The target is a bacterial flavin reductase.

Target sequence: MDRSALRSITYGLYVITVKAGSHQNGQIANTVFQVSSEPPIIAVGINRQNYSYGLIRESKNFVISVLSKEAPLSLVGLFGFKSGRDVDKLGQVKYEVTSKGIPYLIENSLAYFELEVLKEIEVSTHNIFIGRLTDAVVLKKGEPMTYAYYHQLKNGTTPKTAPTFVKEMEV

Starting nanobody, numbered sequentially along its chain: QVQLQESGGGLVQPGGSLRLSCAASGDSISGYNLGWYRQSPGKQRELVATINSRNWAAHVYSVKGRFTISRENAKNAWYLQMNSLKPEDTGVYYCHASRFRRPDSWGQGTQVTVSS

In silico complex, binder last:
């Protein structure tokens, strides 16, 4: 088995945001894909140890923000390497809220999707949340951030002057 | 720990204005995320607006353009300016403060009634 073959899978890079009661969080996710177009159904994989996992299960709603390719590594690091149990991530960024009060990113975001959880599937350390699209908004034109491009930047292949190197993590 | 007291509620006609104030004591609000929530009869408490420790405000869609949250750290207080009030805005309004690793703090609530 050659596990390096897994690197050929392509992903985007997204921020998942959620609010349950007065508690909210955001986290990086690359395991986002659209399952069907009619109705529009989107899936996302979330580690059960992440702060967002419990919030999504409690609220049954979440938002996916599509990051711009121009998003700085510090933004990815904030949502990818810090825990919302330890850091107020959303207190450090500009955001607005949906009609349900769920935060969505304004800066470095091309679009957002609001989703209602239909079901979740436990798979190893993660749950797959299956969401029905309840709203979608384009915020600006631009190229989306990809997982491959993010890793290229993180490893310093283009700019060794990048403000931070971040490792992939789900928090 | 921070204690919260709302003021400024009352009865107002549709199209009118009110300004809610939340006064905090016992701790500085400068490190807190602050908010206003409301509860209509028979409904759950819902978010109206928030303002974070970096002075970034967010408002739910139903009040955008009509309500404005603001904070004055020097006075240890924050506000909700409510303009163009509608009967649907009727409810008990609660101020809220949160900080990492501390229990949330809530005011006791102030009644806002929009009726002709």
């Amino acid at each position: 088995m050659d596990r390096s073959a897994l690197r050929s899978i392509t992903y985007g890079l997204y921020v998942i945001t959620v609010k349950a009661g007065s508690h909210q969080n955001g986290q990086i996710a690359n395991t986002v894909f659209q399952v069907s177009s009619e109705p529009p159904i989107i899936a996302v994989g979330i580690n059960r140890q992440n702060y967002s996992y419990g919030l999504i299960r409690e609220s049954k709603n979440f938002v996916i923000s599509v990051l711009s390719k121009e998003a700085p590594l510090s933004l990815v690091g904030l949502f990818g390497f810090k825990s919302g149990r330890d850091v107020d991530k959303l207190g450090q960024v500009k955001y607005e809220v949906t009609s349900k009060g769920i935060p969505y990113l304004i800066e470095n975001s091309l679009a957002y999707f609001e989703l209602e959880v239909l079901k979740e599937i436990e798979v190893s350390t993660h749950n797959i949340f299956i969401g029905r699209l309840t709203d979608a908004v384009v915020l600006k034109k631009g190229e989306p951030m990809t997982y491959a491009y993010y890793h290229q930047l993180k490893n310093g292949t283009t700019p060794k002057t990048a403000p931070t190197f971040v490792k992939e993590m789900e928090v | 720990q921070v204690q919260l007291q709302e003021s400024g509620g009352g009865l107002v006609q549709p199209g009118g204005s009110l300004r809610l104030s939340c006064a905090a004591s016992g701790d500085s609000i400068s490190g807190y995320n602050l908010g206003w929530y409301r509860q209509s009869p028979g409904k759950q408490r819902e978010l109206v607006a928030t303002i974070n420790s970096r002075n970034w405000a967010a408002h739910v869609y139903s009040v955008k353009g009509r309500f404005t949250i603001s904070r004055e750290n020097a006075k240890n207080a924050w506000y909700l300016q409510m303009n163009s009030l509608k009967p649907e805005d009727t409810g008990v309004y609660y101020c809220h403060a949160s900080r990492f690793r501390r229990p949330d703090s809530w005011g006791q609530g102030t009644q806002v009634t929009v009726s002709s």

All structures and outcomes here are computed predictions, not laboratory measurements.

## Design 1: N33V

Asn33, in the binder's CDR1, hydrogen-bonds to target Asp88. What happens when N33V puts a nonpolar side chain there?

The result is a predicted loss, and the starting sequence remains the working design. The variant cannot be placed on the target with confidence. Valine's side chain cannot donate a hydrogen bond to a carboxylate, which is a likely cause.

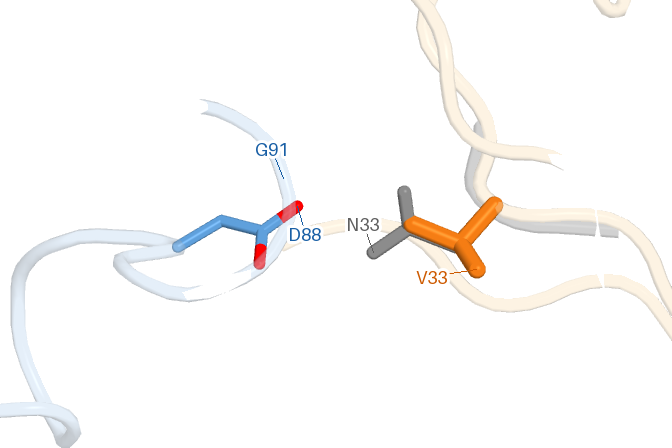
N33V near target Asp88 and Gly91, with the old side chain in gray, the new one in orange and target residues in blue. Each close-up shows one of several predicted models, with close polar atoms joined by dashes; the text counts only contacts that most of the models share.

## Design 2: W56I

The binder's Trp56, in CDR2, lies against target Lys94, Tyr95 and Ile106 and hydrogen-bonds to the Tyr95 backbone. How does W56I compare?

It brings a predicted loss and is dropped. No reliable arrangement of the complex emerges. Isoleucine is hydrophobic, but probably cannot replace the indole's broad face and hydrogen-bond donor.

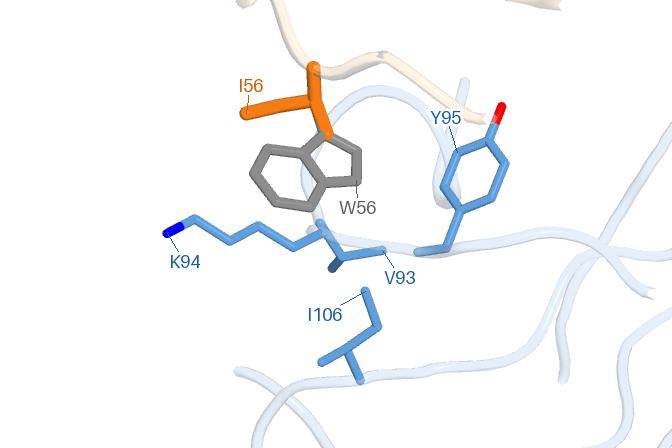
W56I, overlaid on the earlier design's pose, with target Val93, Lys94, Tyr95 and Ile106.

## Design 3: H59W

His59 of CDR2 only grazes target Glu96 and Val97. What does the larger ring of H59W do?

A predicted loss follows, so histidine stays. The binder's placement becomes uncertain. Tryptophan may be too bulky here, though the faint original contacts explain little.

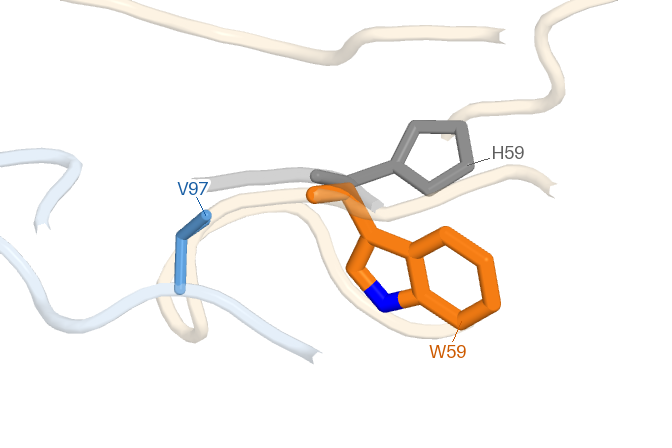
H59W beside target Val97.

## Design 4: D104L

Asp104, in the binder's CDR3, forms a hydrogen bond with Ser22 in a target loop. How does D104L fare?

This edit is a predicted loss and is set aside. With no dependable model of the complex, the effect of leucine's shape cannot be separated from that of the change in polarity.

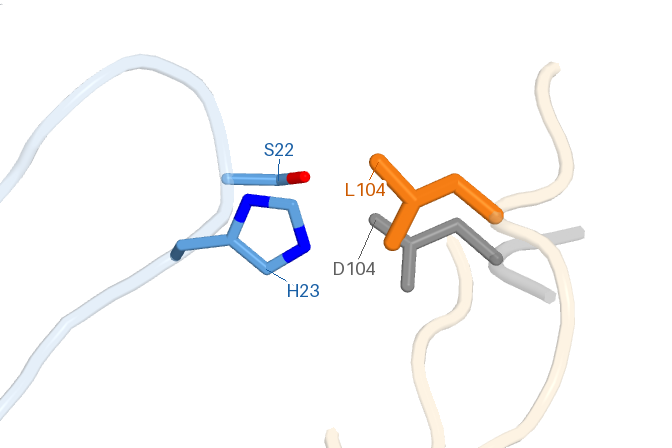
D104L with target Ser22 and His23.

## Design 5: R54A

Arg54 of CDR2 rests on target Gln92, in a short helix, and hydrogen-bonds to its backbone. What comes of trimming it with R54A?

A predicted gain makes this the working design. Ala54 only brushes target Gly91, but its neighbors form new hydrogen bonds to the target backbone: Asn52 to Leu90 and Val93, and Ser53 to Gly91. Removing the long side chain plausibly lets CDR2 settle against the helix.

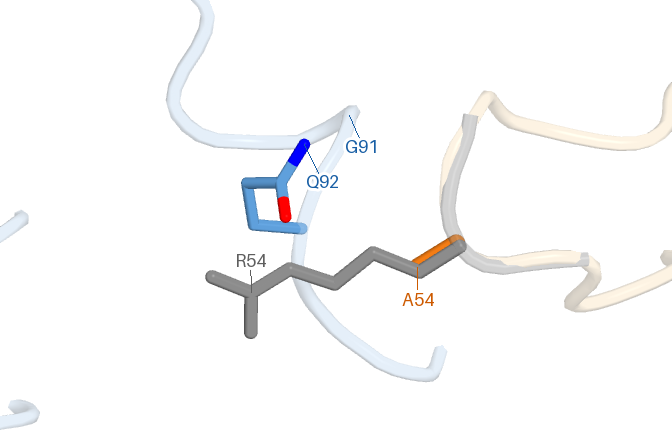
R54A next to target Gly91 and Gln92.

## Design 6: F100L

In the working design, CDR3's Phe100 covers target loop residues Arg85, Asp86 and Val87. What is the effect of F100L?

It yields a predicted gain and is carried forward with R54A. Leu100 sits against target Val87 and Asp88, and the binder's framework Tyr37 gains packing with target Lys19. A smaller, flexible hydrophobic group may follow this loop better than a flat ring.

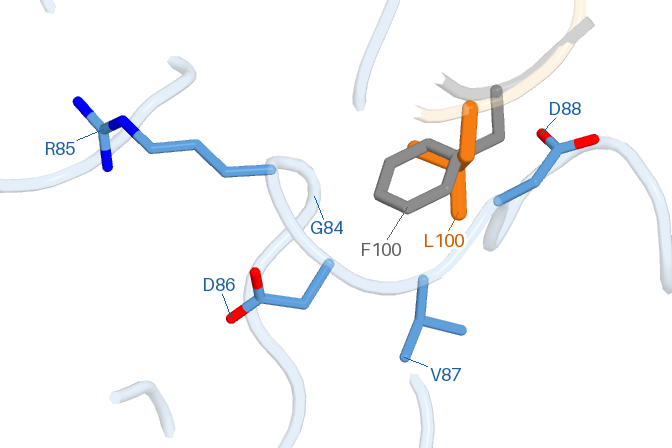
F100L along the target stretch from Gly84 to Asp88.

## Design 7: N52M

Asn52 of CDR2 hydrogen-bonds to the backbone of target Leu90 and Val93 while touching Gly91. Where does N52M leave the design?

The predicted loss is large, and asparagine is retained. Met52 contacts target Gly91 and Tyr95 but makes neither hydrogen bond. Nonpolar contact apparently cannot compensate for leaving those backbone groups without their partner.

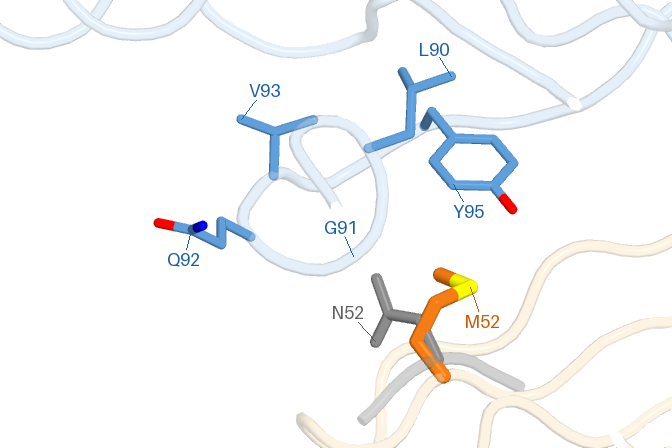
N52M among target Leu90, Gly91, Gln92, Val93 and Tyr95.

## Design 8: W56E

Binder Trp56 still meets target Lys94, Tyr95 and Ile106, with a hydrogen bond to the Tyr95 backbone. What if W56E places a negative charge near that lysine?

The edit is discarded after a large predicted loss. The complex has no trustworthy geometry, so there is no evidence of a salt bridge. Taken with W56I, this suggests that the site favors the large indole over a smaller hydrophobic or acidic group.

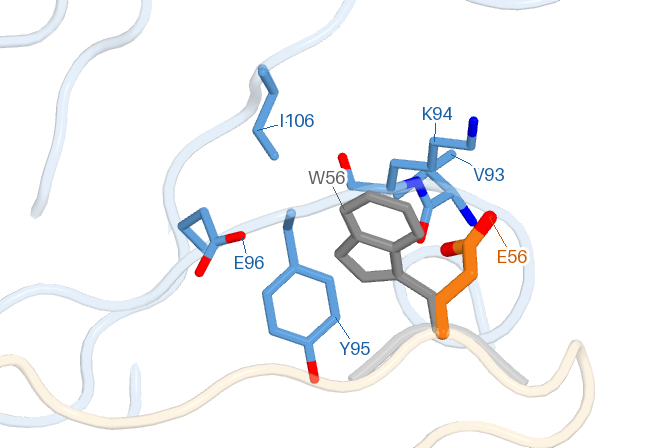
W56E, superimposed on the earlier design's pose, with target Val93 to Glu96 and Ile106.

## Design 9: S53P

Ser53, in CDR2, hydrogen-bonds to the backbone of target Gly91. Does exchanging its hydroxyl for a ring through S53P help or hurt?

The exchange is a predicted gain and joins the working design. Pro53 presses against Gly91 without the hydrogen bond, and binder Tyr37 loses its packing with target Lys19. Proline may hold CDR2 in a suitable shape while fitting the surface that glycine leaves open.

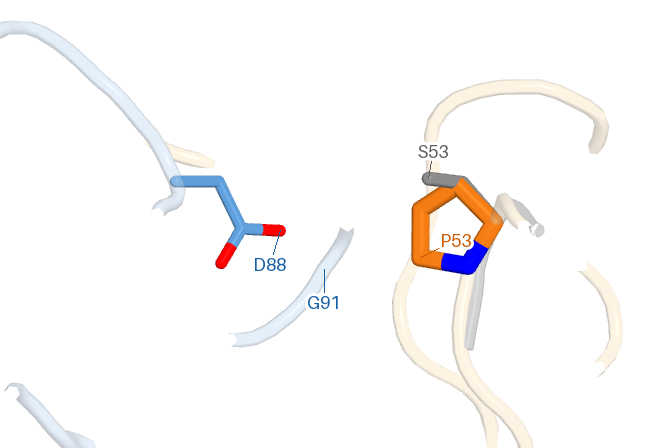
S53P with target Asp88 and Gly91.

## Design 10: N33S

CDR1's Asn33 retains its hydrogen bond to target Asp88. How does the shorter polar side chain of N33S perform?

It produces a predicted loss, so Asn33 remains. Ser33 hardly reaches Asp88. Alongside N33V, this implies that the position needs both a hydrogen-bond donor and enough length to deliver it.

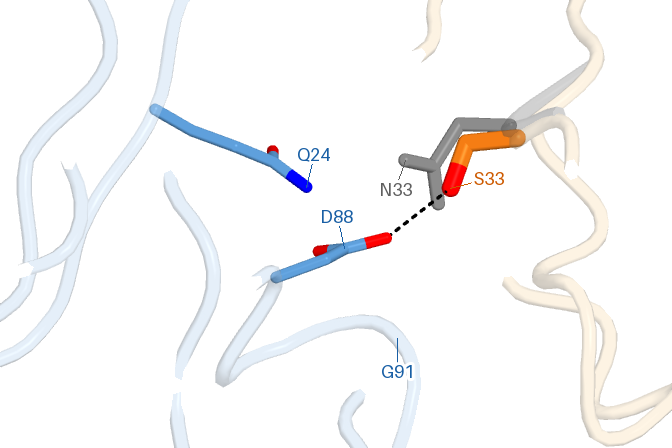
N33S near target Gln24, Asp88 and Gly91.

## Design 11: L100H

Leu100 of CDR3 now lies along target Asp86, Val87 and Asp88. What follows when L100H introduces a polar ring?

The outcome is a predicted loss, and leucine stays. His100 touches target Arg85 through Asp88 and adds hydrogen bonds to the Gly84 and Val87 backbone, so contacts alone do not explain the result. Stripping water from histidine may cost more than those bonds return.

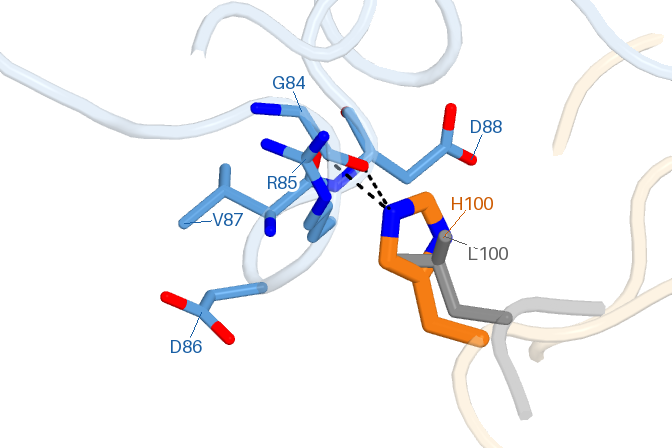
L100H beside target residues Gly84 to Asp88.

## Design 12: D104V

CDR3's Asp104 is still hydrogen-bonded to target Ser22. What does D104V change?

Valine gives a predicted gain and enters the working design. Val104 nestles against Ser22, while binder His96 switches from packing against that serine to hydrogen-bonding with it. Binder Ala54 also gains contact with target Gln92, and the backbone of binder His59 hydrogen-bonds to target Glu96. Since leucine gave a loss, valine's compact shape probably matters more than hydrophobicity alone, although the two were tried in different backgrounds.

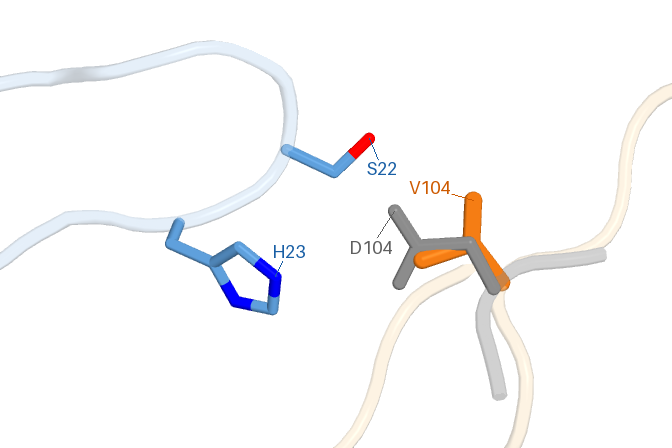
D104V with target Ser22 and His23.

## Design 13: A54P

Ala54 of CDR2 touches target Gln92 and shares a backbone-to-backbone hydrogen bond with Gly91. How does the loop take a second consecutive proline, A54P?

A large predicted loss results, leaving alanine in place. The variant has no convincing position on the target. Proline lacks a backbone NH and restricts the chain, so it probably breaks the Gly91 bond or distorts the turn.

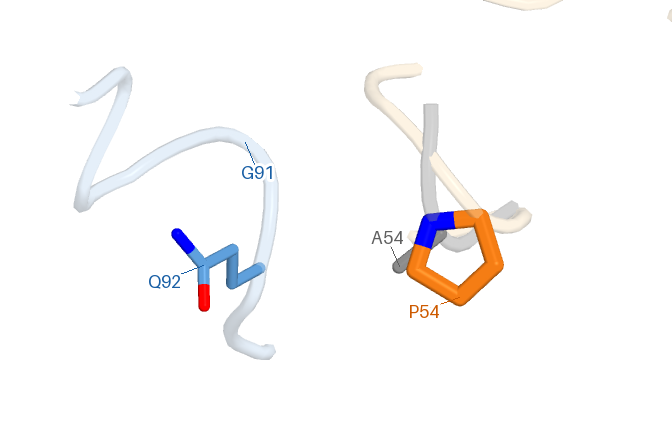
A54P, laid over the earlier design's pose, with target Gly91 and Gln92.

## Design 14: L100I

Binder Leu100 contacts target Asp86, Val87 and Asp88. Does moving the side chain's branch point with L100I matter?

It does: the edit is a predicted loss and is not kept. Ile100 touches the same residues, but binder Ala54 loses contact with target Gln92, and binder His59 loses its hydrogen bond to target Glu96. Branching nearer the backbone may shift how the whole binder sits.

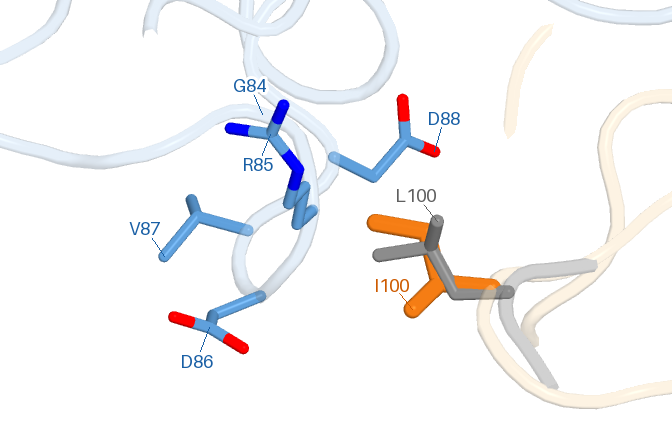
L100I against target residues Gly84 to Asp88.

## Design 15: P53I

Pro53 of CDR2 rests on target Gly91. What happens with the larger hydrophobic side chain of P53I?

The working design is unchanged, because this is a predicted loss. Ile53 only skims target Asp88 and Gly91. Binder Tyr37, Asn52 and His96 gain contacts, but binder His59 loses its bond to target Glu96, and Leu100 its packing with target Asp88. Proline's advantage therefore seems to lie in its compact, rigid ring.

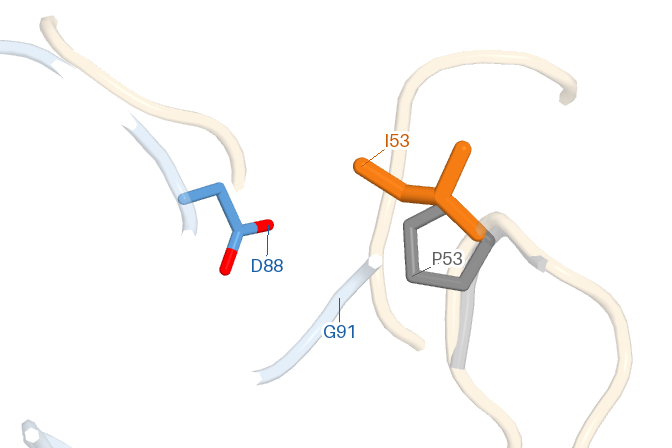
P53I near target Asp88 and Gly91.

## The best design

The best design overall carries R54A/F100L/S53P/D104V. It shows a large predicted gain over the start, and its interface is modelled with confidence.

Final sequence: QVQLQESGGGLVQPGGSLRLSCAASGDSISGYNLGWYRQSPGKQRELVATINPANWAAHVYSVKGRFTISRENAKNAWYLQMNSLKPEDTGVYYCHASRLRRPVSWGQGTQVTVSS

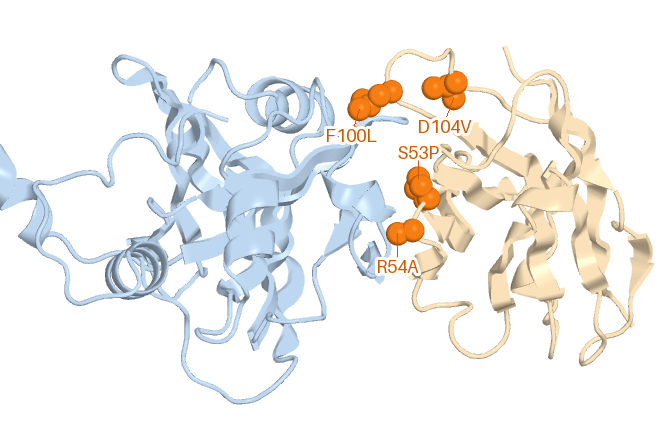
The whole final complex, with the target in pale blue, the binder in pale orange and the side chains that differ from the start as orange spheres.

## What this target wants

The predictions favor a CDR2 fitted closely to the target from Leu90 to Val97. On the binder, that means an amide at Asn52 to hydrogen-bond with the target backbone, a rigid Pro53, a small Ala54 with its backbone NH available, and a broad aromatic Trp56.

At the target loop from Asp86 to Asp88, they favor a donor with the reach of binder Asn33, and leucine at binder position 100 over phenylalanine, histidine or isoleucine. Target Ser22 is best served by the binder's compact Val104, with His96 supplying the hydrogen bond. Binder Tyr37 hydrogen-bonds to target Lys19, and binder Lys64 and Arg101 form salt bridges with target Glu96 and Asp86, respectively, though no edit tests these.

The binder edits most to avoid are N52M, A54P and W56E, and the predictions also disfavor tryptophan at 59 and leucine at 104. Across this site, shape and backbone fit appear to count for more than extra bulk or extra contacts.